Target, a DinB-like domain-containing protein from Deinococcus: MLYPDGMTHAERLAQSFLAHRTALTTLLSEIPEESATHAPWDGAMTFISLGDHLDASSRGILAALGGQAPSRDVVPSQTLQEARMRLQDSGQQVTAALTALSDEDFARVVPAFGGRQMPVSQLAELLTAHEAHHKGQMWLMARQVGVKPPFFMSM

Starting antibody Fv: VH: EVQLQQSGAELVRPGSSVKISCKGSGYISDESDINWVKQRPGQGLEWIGQIFDGFGLINYNGKFKGKATLTADKSSSTAYMQLSSLTSEDSAVYFCASPAGPFSLDFEFWGQGTSVTVSS VL: DIVLTQSPASLTVSLGQRATISCRASESRPNVGYNLVHWYQQKPGQPPKLLIYRASYLESGIPARFSGSGSRTDFTLTINPVEADDVATYYCQQSTKLPLTFGGGTKLEIK

Predicted complex (target, then binder):
């Protein structure tokens, strides 16, 4: 199925995810390392651990999309730069996996969210929503440490 | 770090009910389902069901429908499993288990287990 | 329900030798694109411990002497070389289809 601009539905979903991931990695490049462990409340995730969380989650979805196996490095990132580099890598892999899907692959039903059977297209939408959810949290955290965040999507 | 802490051992009578808990900690447990697994003494592992409270998802193994009831308390990050109409066949160790996040399907994290003994 | 059949039910090997454990699934789902079979080690009195996920990927912190292979319905866990710490029961588990199911287990012992 093609949109009017000649893109497949899978390609449009990949672009949507990438727009959020790219803005998020841009923000992280603007956060000083001295603020990398800032958390908005007691027990909340820091910039580093939120970055690692999003990286692990997006690599987890690669298994459901039929792409490369997720990397499960359980050693936390030691710097914000390390977390940012992981996010760039997983973002590229997820984007590549989505854009490689055929129409048949796009409609394929796979388990996710505790084994719930859903179309790959719906899973890609949920991935993007999860990215945006935590990106919004990071935008707030940036303000708390005195950084004006970039525009919330990269086009 | 993610940890799953279960309630303590239970000694109960046939025909009664028991409710065991699984408390999650760490940031990842808030975005993952909690699964329950039965292991009778000297036996293998049997999946009972799962609850993903934030997503409104509860699934049961058909063998345990009517036997097990899964609930959760979001404010305390605690999942519960109630077993009803207990018989000696319900004597087992019960584990809670969770994947690392919403898109993983293997059980990376496990509680320590809760021993339930049904004795007349 | 997908039935996972493990063989052998028990296995005795010498230190330093190779142990091979088989897991056969009663079906594979055509709409699920990957080998969603995972391997766990369980020692007495402990919960299971994830070793291998998605048939062949080693969990972080697990020694490289553990490996997994297979696809569709036939899966293998290999331990090479076997060490004393490996005495345990091993389970395969599928997440292709609800209900989630486990294999019957394979006890590994050292001569």
């Amino acid at each position: 199925m093609l949109y009017p601009d000649g893109m497949t539905h899978a390609e449009r979903l990949a672009q949507s995810f990438l727009a959020h991931r790219t803005a998020l990695t841009t923000l992280l490049s603007e956060i000083p390392e001295e603020s990398a462990t800032h958390a908005p409340w007691d027990g909340a995730m820091t910039f580093i651990s939120l970055g690692d969380h999003l990286d692990a989650s997006s690599r987890g979805i690669l298994a459901a999309l039929g792409g490369q196996a997720p990397s499960r490095d359980v050693v936390p990132s030691q710097t914000l730069q390390e977390a940012r580099m992981r996010l760039q890598d997983s973002g590229q892999q997820v984007t590549a996996a989505l854009t490689a899907l055929s129409d048949e692959d796009f409609a394929r039903v796979v388990p996710a969210f505790g084994g719930r059977q859903m179309p790959v297209s719906q899973l890609a939408e949920l991935l993007t929503a999860h990215e945006a959810h935590h990106k919004g949290q990071m935008w707030l955290m940036a303000r708390q440490v005195g950084v004006k965040p970039p525009f919330f999507m990269s086009m | 770090e993610v940890q799953l802490q279960q309630s303590g051992a239970e000694l109960v009578r046939p025909g009664s009910s028991v409710k065991i808990s699984c408390k999650g900690s760490g940031y990842i447990s808030d975005e993952s389902d909690i699964n329950w697994v039965k292991q009778r003494p000297g036996q293998g592992l049997e999946w009972i069901g799962q609850i993903f409270d934030g997503f409104g998802l509860i699934n049961y193994n058909g063998k345990f429908k009517g036997k097990a009831t899964l609930t959760a308390d979001k404010s305390s990050s605690t999942a519960y499993m109630q077993l009803s109409s207990l018989t000696s066949e319900d004597s087992a160790v019960y584990f809670c288990a969770s994947p690392a996040g919403p898109f993983s399907l293997d059980f990376e994290f496990w509680g320590q287990g809760t021993s339930v003994t049904v004795s007349s | 329900d997908i039935v996972l059949t493990q063989s052998p039910a028990s296995l005795t090997v010498s230190l330093g030798q190779r142990a091979t454990i088989s897991c056969r699934a009663s079906e594979s789902r055509p709409n699920v694109g990957y080998n969603l079979v995972h391997w766990y080690q369980q020692k007495p009195g402990q919960p299971p411990k994830l070793l291998i996920y998605r048939a062949s990927y080693l969990e972080s912190g697990i020694p490289a002497r553990f490996s997994g292979s297979g696809s569709r319905t036939d899966f293998t866990l290999t331990i090479n070389p076997v060490e004393a710490d490996d005495v345990a029961t091993y389970y395969c588990q599928q997440s292709t289809k609800l209900p989630l199911t486990f294999g019957g287990g394979t006890k590994l012992e050292i001569k």

The site spanned a helical face, including S57, G60, I61 and L123, and the neighbouring strands and loops from P111 to Q117. H53, H130 and H134 offered hydrogen bonds, and R72 a positive charge. All structures and binding effects here were computed and would need experimental confirmation.

Numbering is sequential along each chain, and residues without a chain label belong to the target. Each round was compared with the parent, the best design up to then.

## Round 1

With heavy-chain D to S at position 33 and light-chain N to G at 31, S to T at 95 and K to F at 97, the predicted interaction was essentially undisturbed. All four positions had only grazed the target, and none gained a firm contact. The parent stayed.

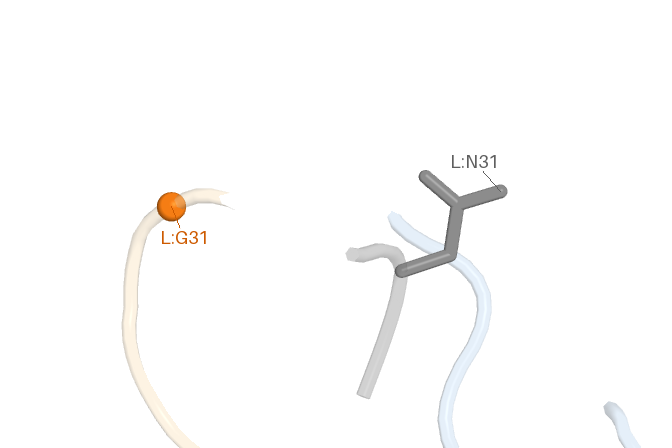
Light-chain N to G at 31, with the old binder overlaid on the new pose (old side chains gray, new orange, target residues blue, though none was near enough to draw here). In every panel, a dashed line is a polar contact in that particular model; the text counts only contacts that most of the models share.

## Round 2

Light-chain R to Y at position 29 and V to I at 32, both in CDR-L1, seemed to help predicted binding. The tyrosine packed against Q117, which the arginine had only brushed, while isoleucine kept valine's contact with P111. Hydrogen bonds also appeared from light-chain R54 to the G67 backbone and light-chain S60 to D73. Neither mutation could be credited alone, and both were carried forward.

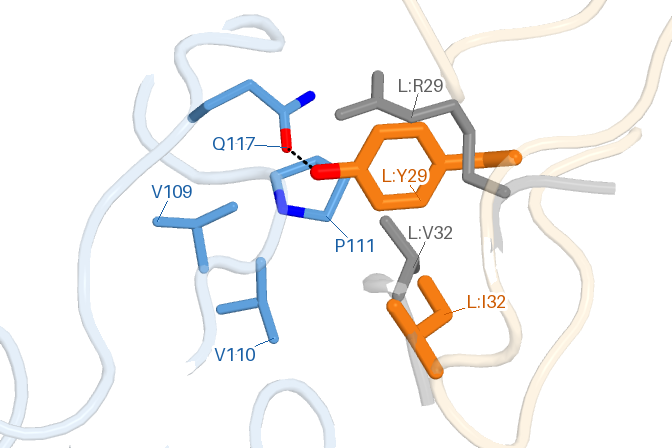
Light-chain R to Y at 29 and V to I at 32, with target V109, V110, P111 and Q117.

## Round 3

Heavy-chain F to L at position 55 was expected to strengthen the complex. Leucine still rested on F113, so this CDR-H2 contact did not require a ring. Heavy-chain F103 additionally reached L126, although heavy-chain E31 lost its hydrogen bond to H53. The smaller side chain may have let the interface settle more snugly. This became the parent.

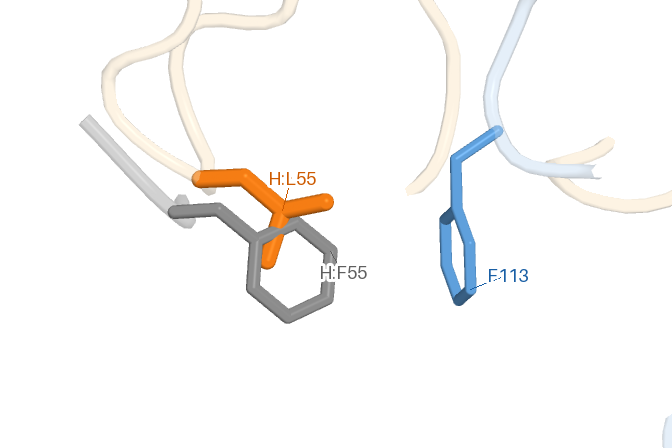
Heavy-chain F to L at 55, beside target F113.

## Round 4

After light-chain Y to W at position 29, predicted binding remained comparable. The tyrosine no longer held a steady contact in the parent, and tryptophan found none, so the larger ring apparently had little to offer. Tyrosine was retained.

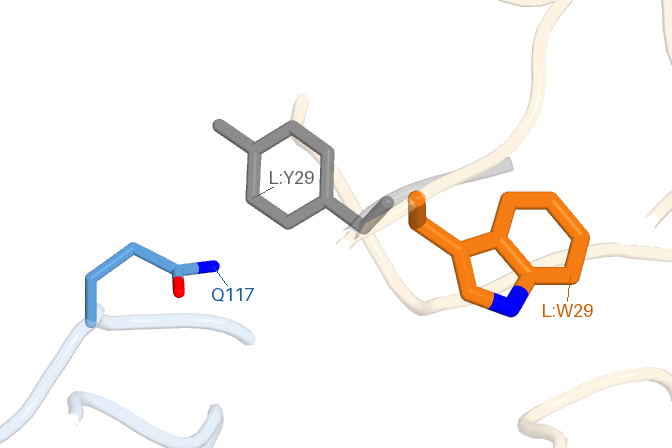
Light-chain Y to W at 29, with target Q117.

## Round 5

Applied to the parent, heavy-chain F to I at position 52, G to N at 56 and P to I at 102, plus light-chain Y to F at 29, disfavored modelled binding. Both isoleucines still packed on F113, but heavy-chain 102 lost its backbone hydrogen bond to it. The other two positions made no steady contact. No single cause was isolated, and the set was dropped.

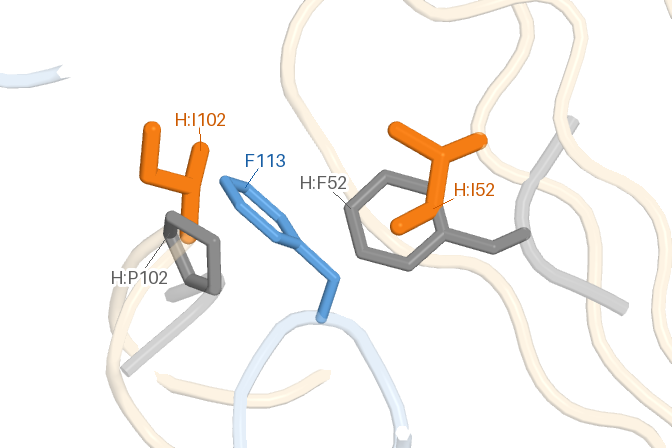
Heavy-chain P to I at 102 and F to I at 52, with target F113.

## Round 6

With heavy-chain F to I at position 52 and light-chain Y to F at 29, I to F at 32 and Y to G at 34, the predicted interaction was severely undermined. Glycine gave up tyrosine's packing on A64 and G66 and its hydrogen bond to the A64 backbone. Light-chain F32 left P111 for R108 and V120, and light-chain R54 lost its hold on G67 and A69. These combined losses plausibly loosened the light chain's grip. Nothing was kept.

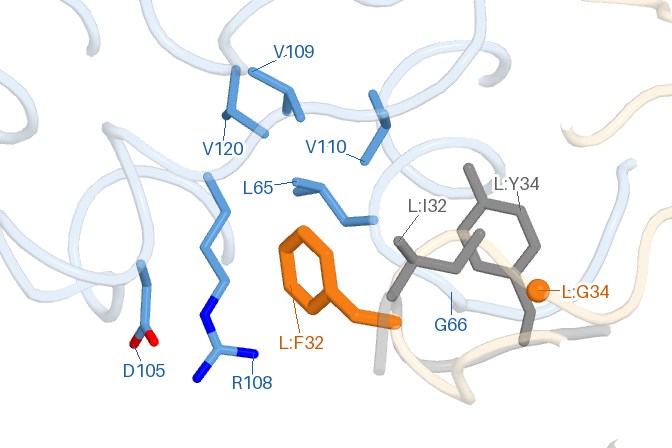
Light-chain I to F at 32 and Y to G at 34, with target L65, G66, R108, V110 and V120.

## Round 7

Heavy-chain Y to W at position 27, P to I at 102 and S to D at 104, plus light-chain N to G at 31, seemed to help predicted binding. The pose shifted. Tryptophan reached M45 and H134, where tyrosine had lacked steady contact, and heavy-chain I102 traded F113 for hydrophobic L126. Heavy-chain E31 gained hydrogen bonds to H53 and H134, while the new aspartate and glycine only skimmed the target. Losing the backbone bond to F113 was evidently tolerable, so it probably did not explain round 5 by itself. All four mutations entered the parent.

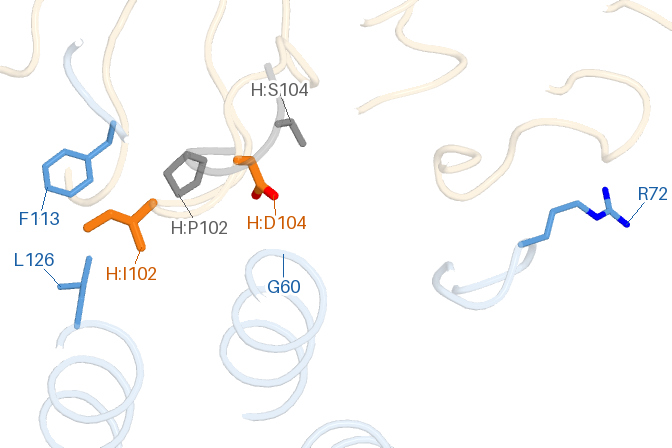
Heavy-chain P to I at 102 and S to D at 104, with target G60, R72, F113 and L126.

## Round 8

Heavy-chain W to Y at position 27, L to V at 105 and F to L at 107, plus light-chain Y to D at 34, were expected to strengthen the complex. The restored tyrosine kept M45 but not H134, and valine kept P111 but not A112. The other two positions had no steady contact before or after. New contacts arose elsewhere, including heavy-chain E108 packing on R72 and a light-chain P30 backbone hydrogen bond to R108. The mutated residues' own contacts did not explain the gain. This became the parent.

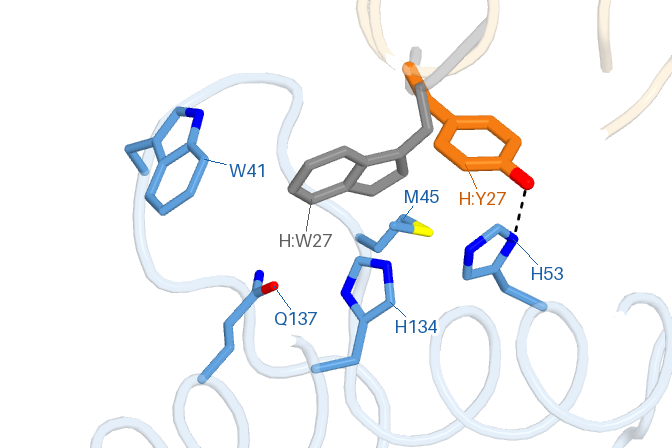
Heavy-chain W to Y at 27, with target W41, M45, H53, H134 and Q137.

## Round 9

After light-chain P to K at position 30, I to F at 32, L to A at 36 and T to Y at 96, predicted binding deteriorated. The phenylalanine reached L65, L101 and R108 but left V120. Lysine preserved the backbone bond to R108, and alanine still met P111, but tyrosine lost the backbone bond to Q117. That loss and the smaller side chain on P111 may have outweighed the added packing. The parent stood.

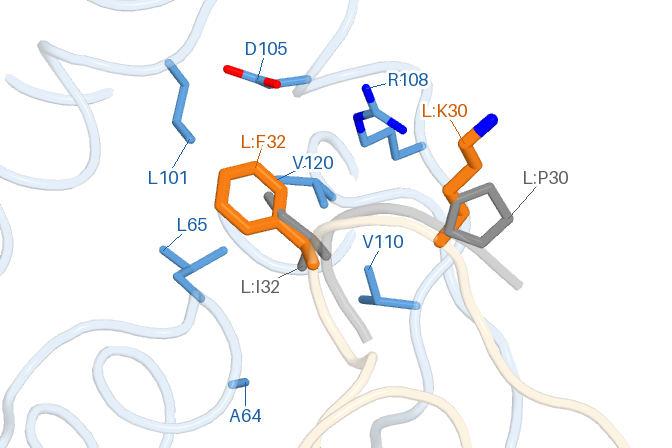
Light-chain I to F at 32 and P to K at 30, with target L65, L101, D105, R108 and V120.

## Round 10

Applied together, heavy-chain N to R at position 59 and light-chain Y to W at 53, K to R at 97 and L to K at 98 disfavored modelled binding. Heavy-chain 59 lost its hydrogen bond to the G114 backbone. The tryptophan, a framework residue, packed on A63 and R72 but lacked tyrosine's hydrogen bond to R72. The other two positions remained peripheral. Bulk seemed a poor substitute for well-placed polar groups, and the set was discarded.

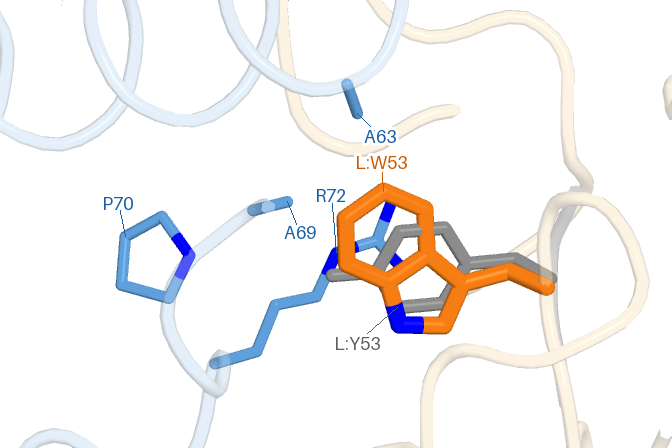
Light-chain Y to W at 53, with target A63, A69, P70 and R72.

## Round 11

Due to heavy-chain F to W at position 103 and light-chain L to Y at 36, the predicted interaction was greatly weakened. The phenylalanine had nestled among S57, G60, I61, L123, L126 and L127. Tryptophan added hydrogen bonds to S57 but lost L126, while tyrosine stayed on P111. The pose shifted, and heavy-chain F52 and L57 came off G114. Either larger side chain could have crowded the interface, and neither was kept.

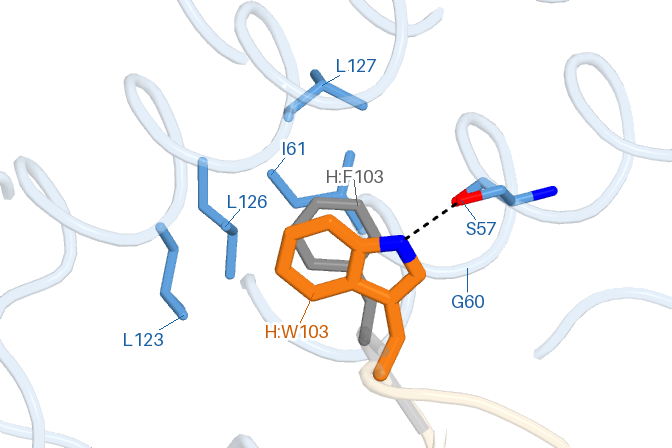
Heavy-chain F to W at 103, among target S57, G60, I61, L123, L126 and L127.

## Round 12

Heavy-chain L to Y at position 55 and light-chain Y to F at 53, R to K at 54 and Y to F at 57 seemed to hurt predicted binding. The new tyrosine left F113, and lysine kept A63 but not A64. Both phenylalanines lacked the former hydrogen bonds, to R72 and the G67 backbone respectively, suggesting that the tyrosine hydroxyls had been useful. The parent was retained.

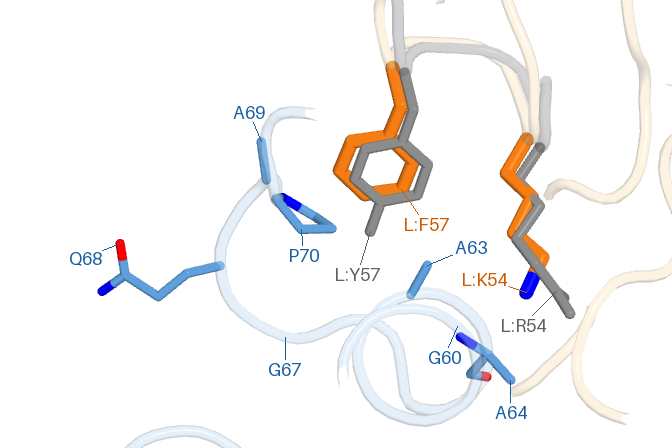
Light-chain Y to F at 57 and R to K at 54, with target A63, A64, G67, Q68 and A69.

## Round 13

Light-chain G to R at position 31 and R to S at 54 were expected to weaken the complex. The new arginine formed a salt bridge with D105, but serine was probably too short to cover A63 and A64. Heavy-chain I102 also left L126, and light-chain I32 left V120. The salt bridge apparently could not compensate, and both mutations were dropped.

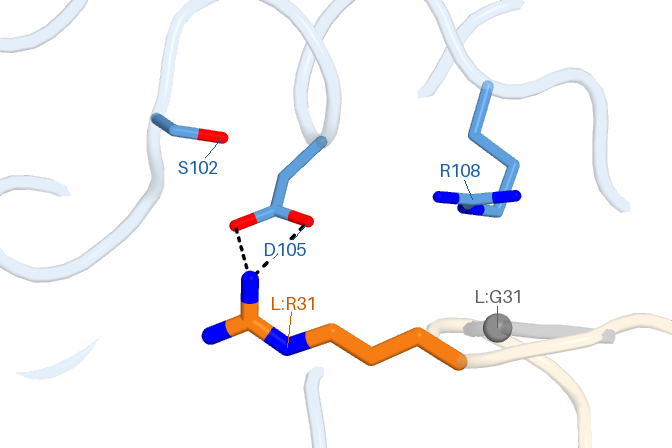
Light-chain G to R at 31, with target S102, D105 and R108.

## Round 14

After light-chain R to L at position 54 and Y to E at 57, predicted binding deteriorated sharply. Leucine only grazed A63 and A69. Glutamate rested on A69, giving up tyrosine's packing on A63 and its bond to the G67 backbone. The pose shifted, perhaps because CDR-L2 had lost its footing on the helix. The parent stayed.

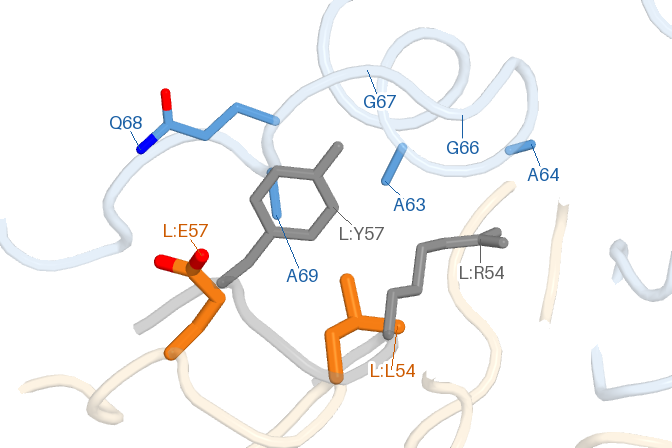
Light-chain Y to E at 57 and R to L at 54, with target A63, A64, G67 and A69.

## What the predictions favored

The best design came from round 8, with a confidently modelled interface and far better predicted binding than the start: VH: EVQLQQSGAELVRPGSSVKISCKGSGYISDESDINWVKQRPGQGLEWIGQIFDGLGLINYNGKFKGKATLTADKSSSTAYMQLSSLTSEDSAVYFCASPAGIFDVDLEFWGQGTSVTVSS VL: DIVLTQSPASLTVSLGQRATISCRASESYPGIGDNLVHWYQQKPGQPPKLLIYRASYLESGIPARFSGSGSRTDFTLTINPVEADDVATYYCQQSTKLPLTFGGGTKLEIK

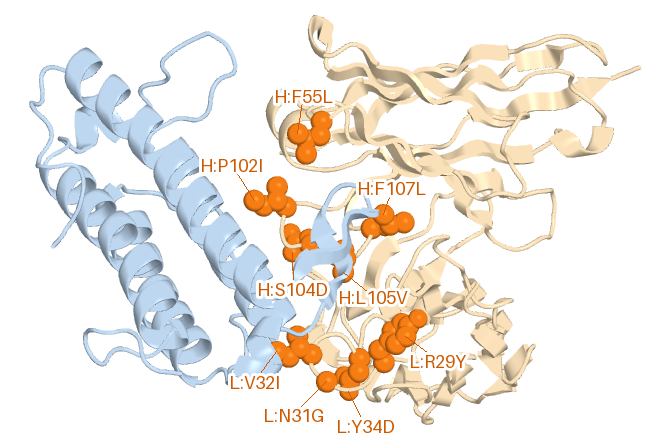
The final complex, with the target pale blue, the binder pale orange and side chains differing from the start as orange spheres.

The predictions favored a hydrophobic centre, with heavy-chain F103 against I61, L123, L126 and L127. Heavy-chain F52, L55 and I102 surrounded F113, and heavy-chain V105 and light-chain L36 covered P111. Only leucine at heavy-chain 55 was isolated as an improvement.

Around this centre, the models favored acidic partners for R72: heavy-chain D104, D106 and E108 and light-chain E59. Heavy-chain E31 hydrogen-bonded to H53, H130 and H134, and heavy-chain D33, Q50 and N59 to the G114–G115 backbone. The light chain appeared to need tyrosine hydroxyls at 53 and 57, and arginine's long side chain at 54 across A63 and A64.

The predictions argued against replacing that light-chain trio, and against bulkier rings at heavy-chain 103 or light-chain 32 and 36, although each of these mutations was tested only alongside others.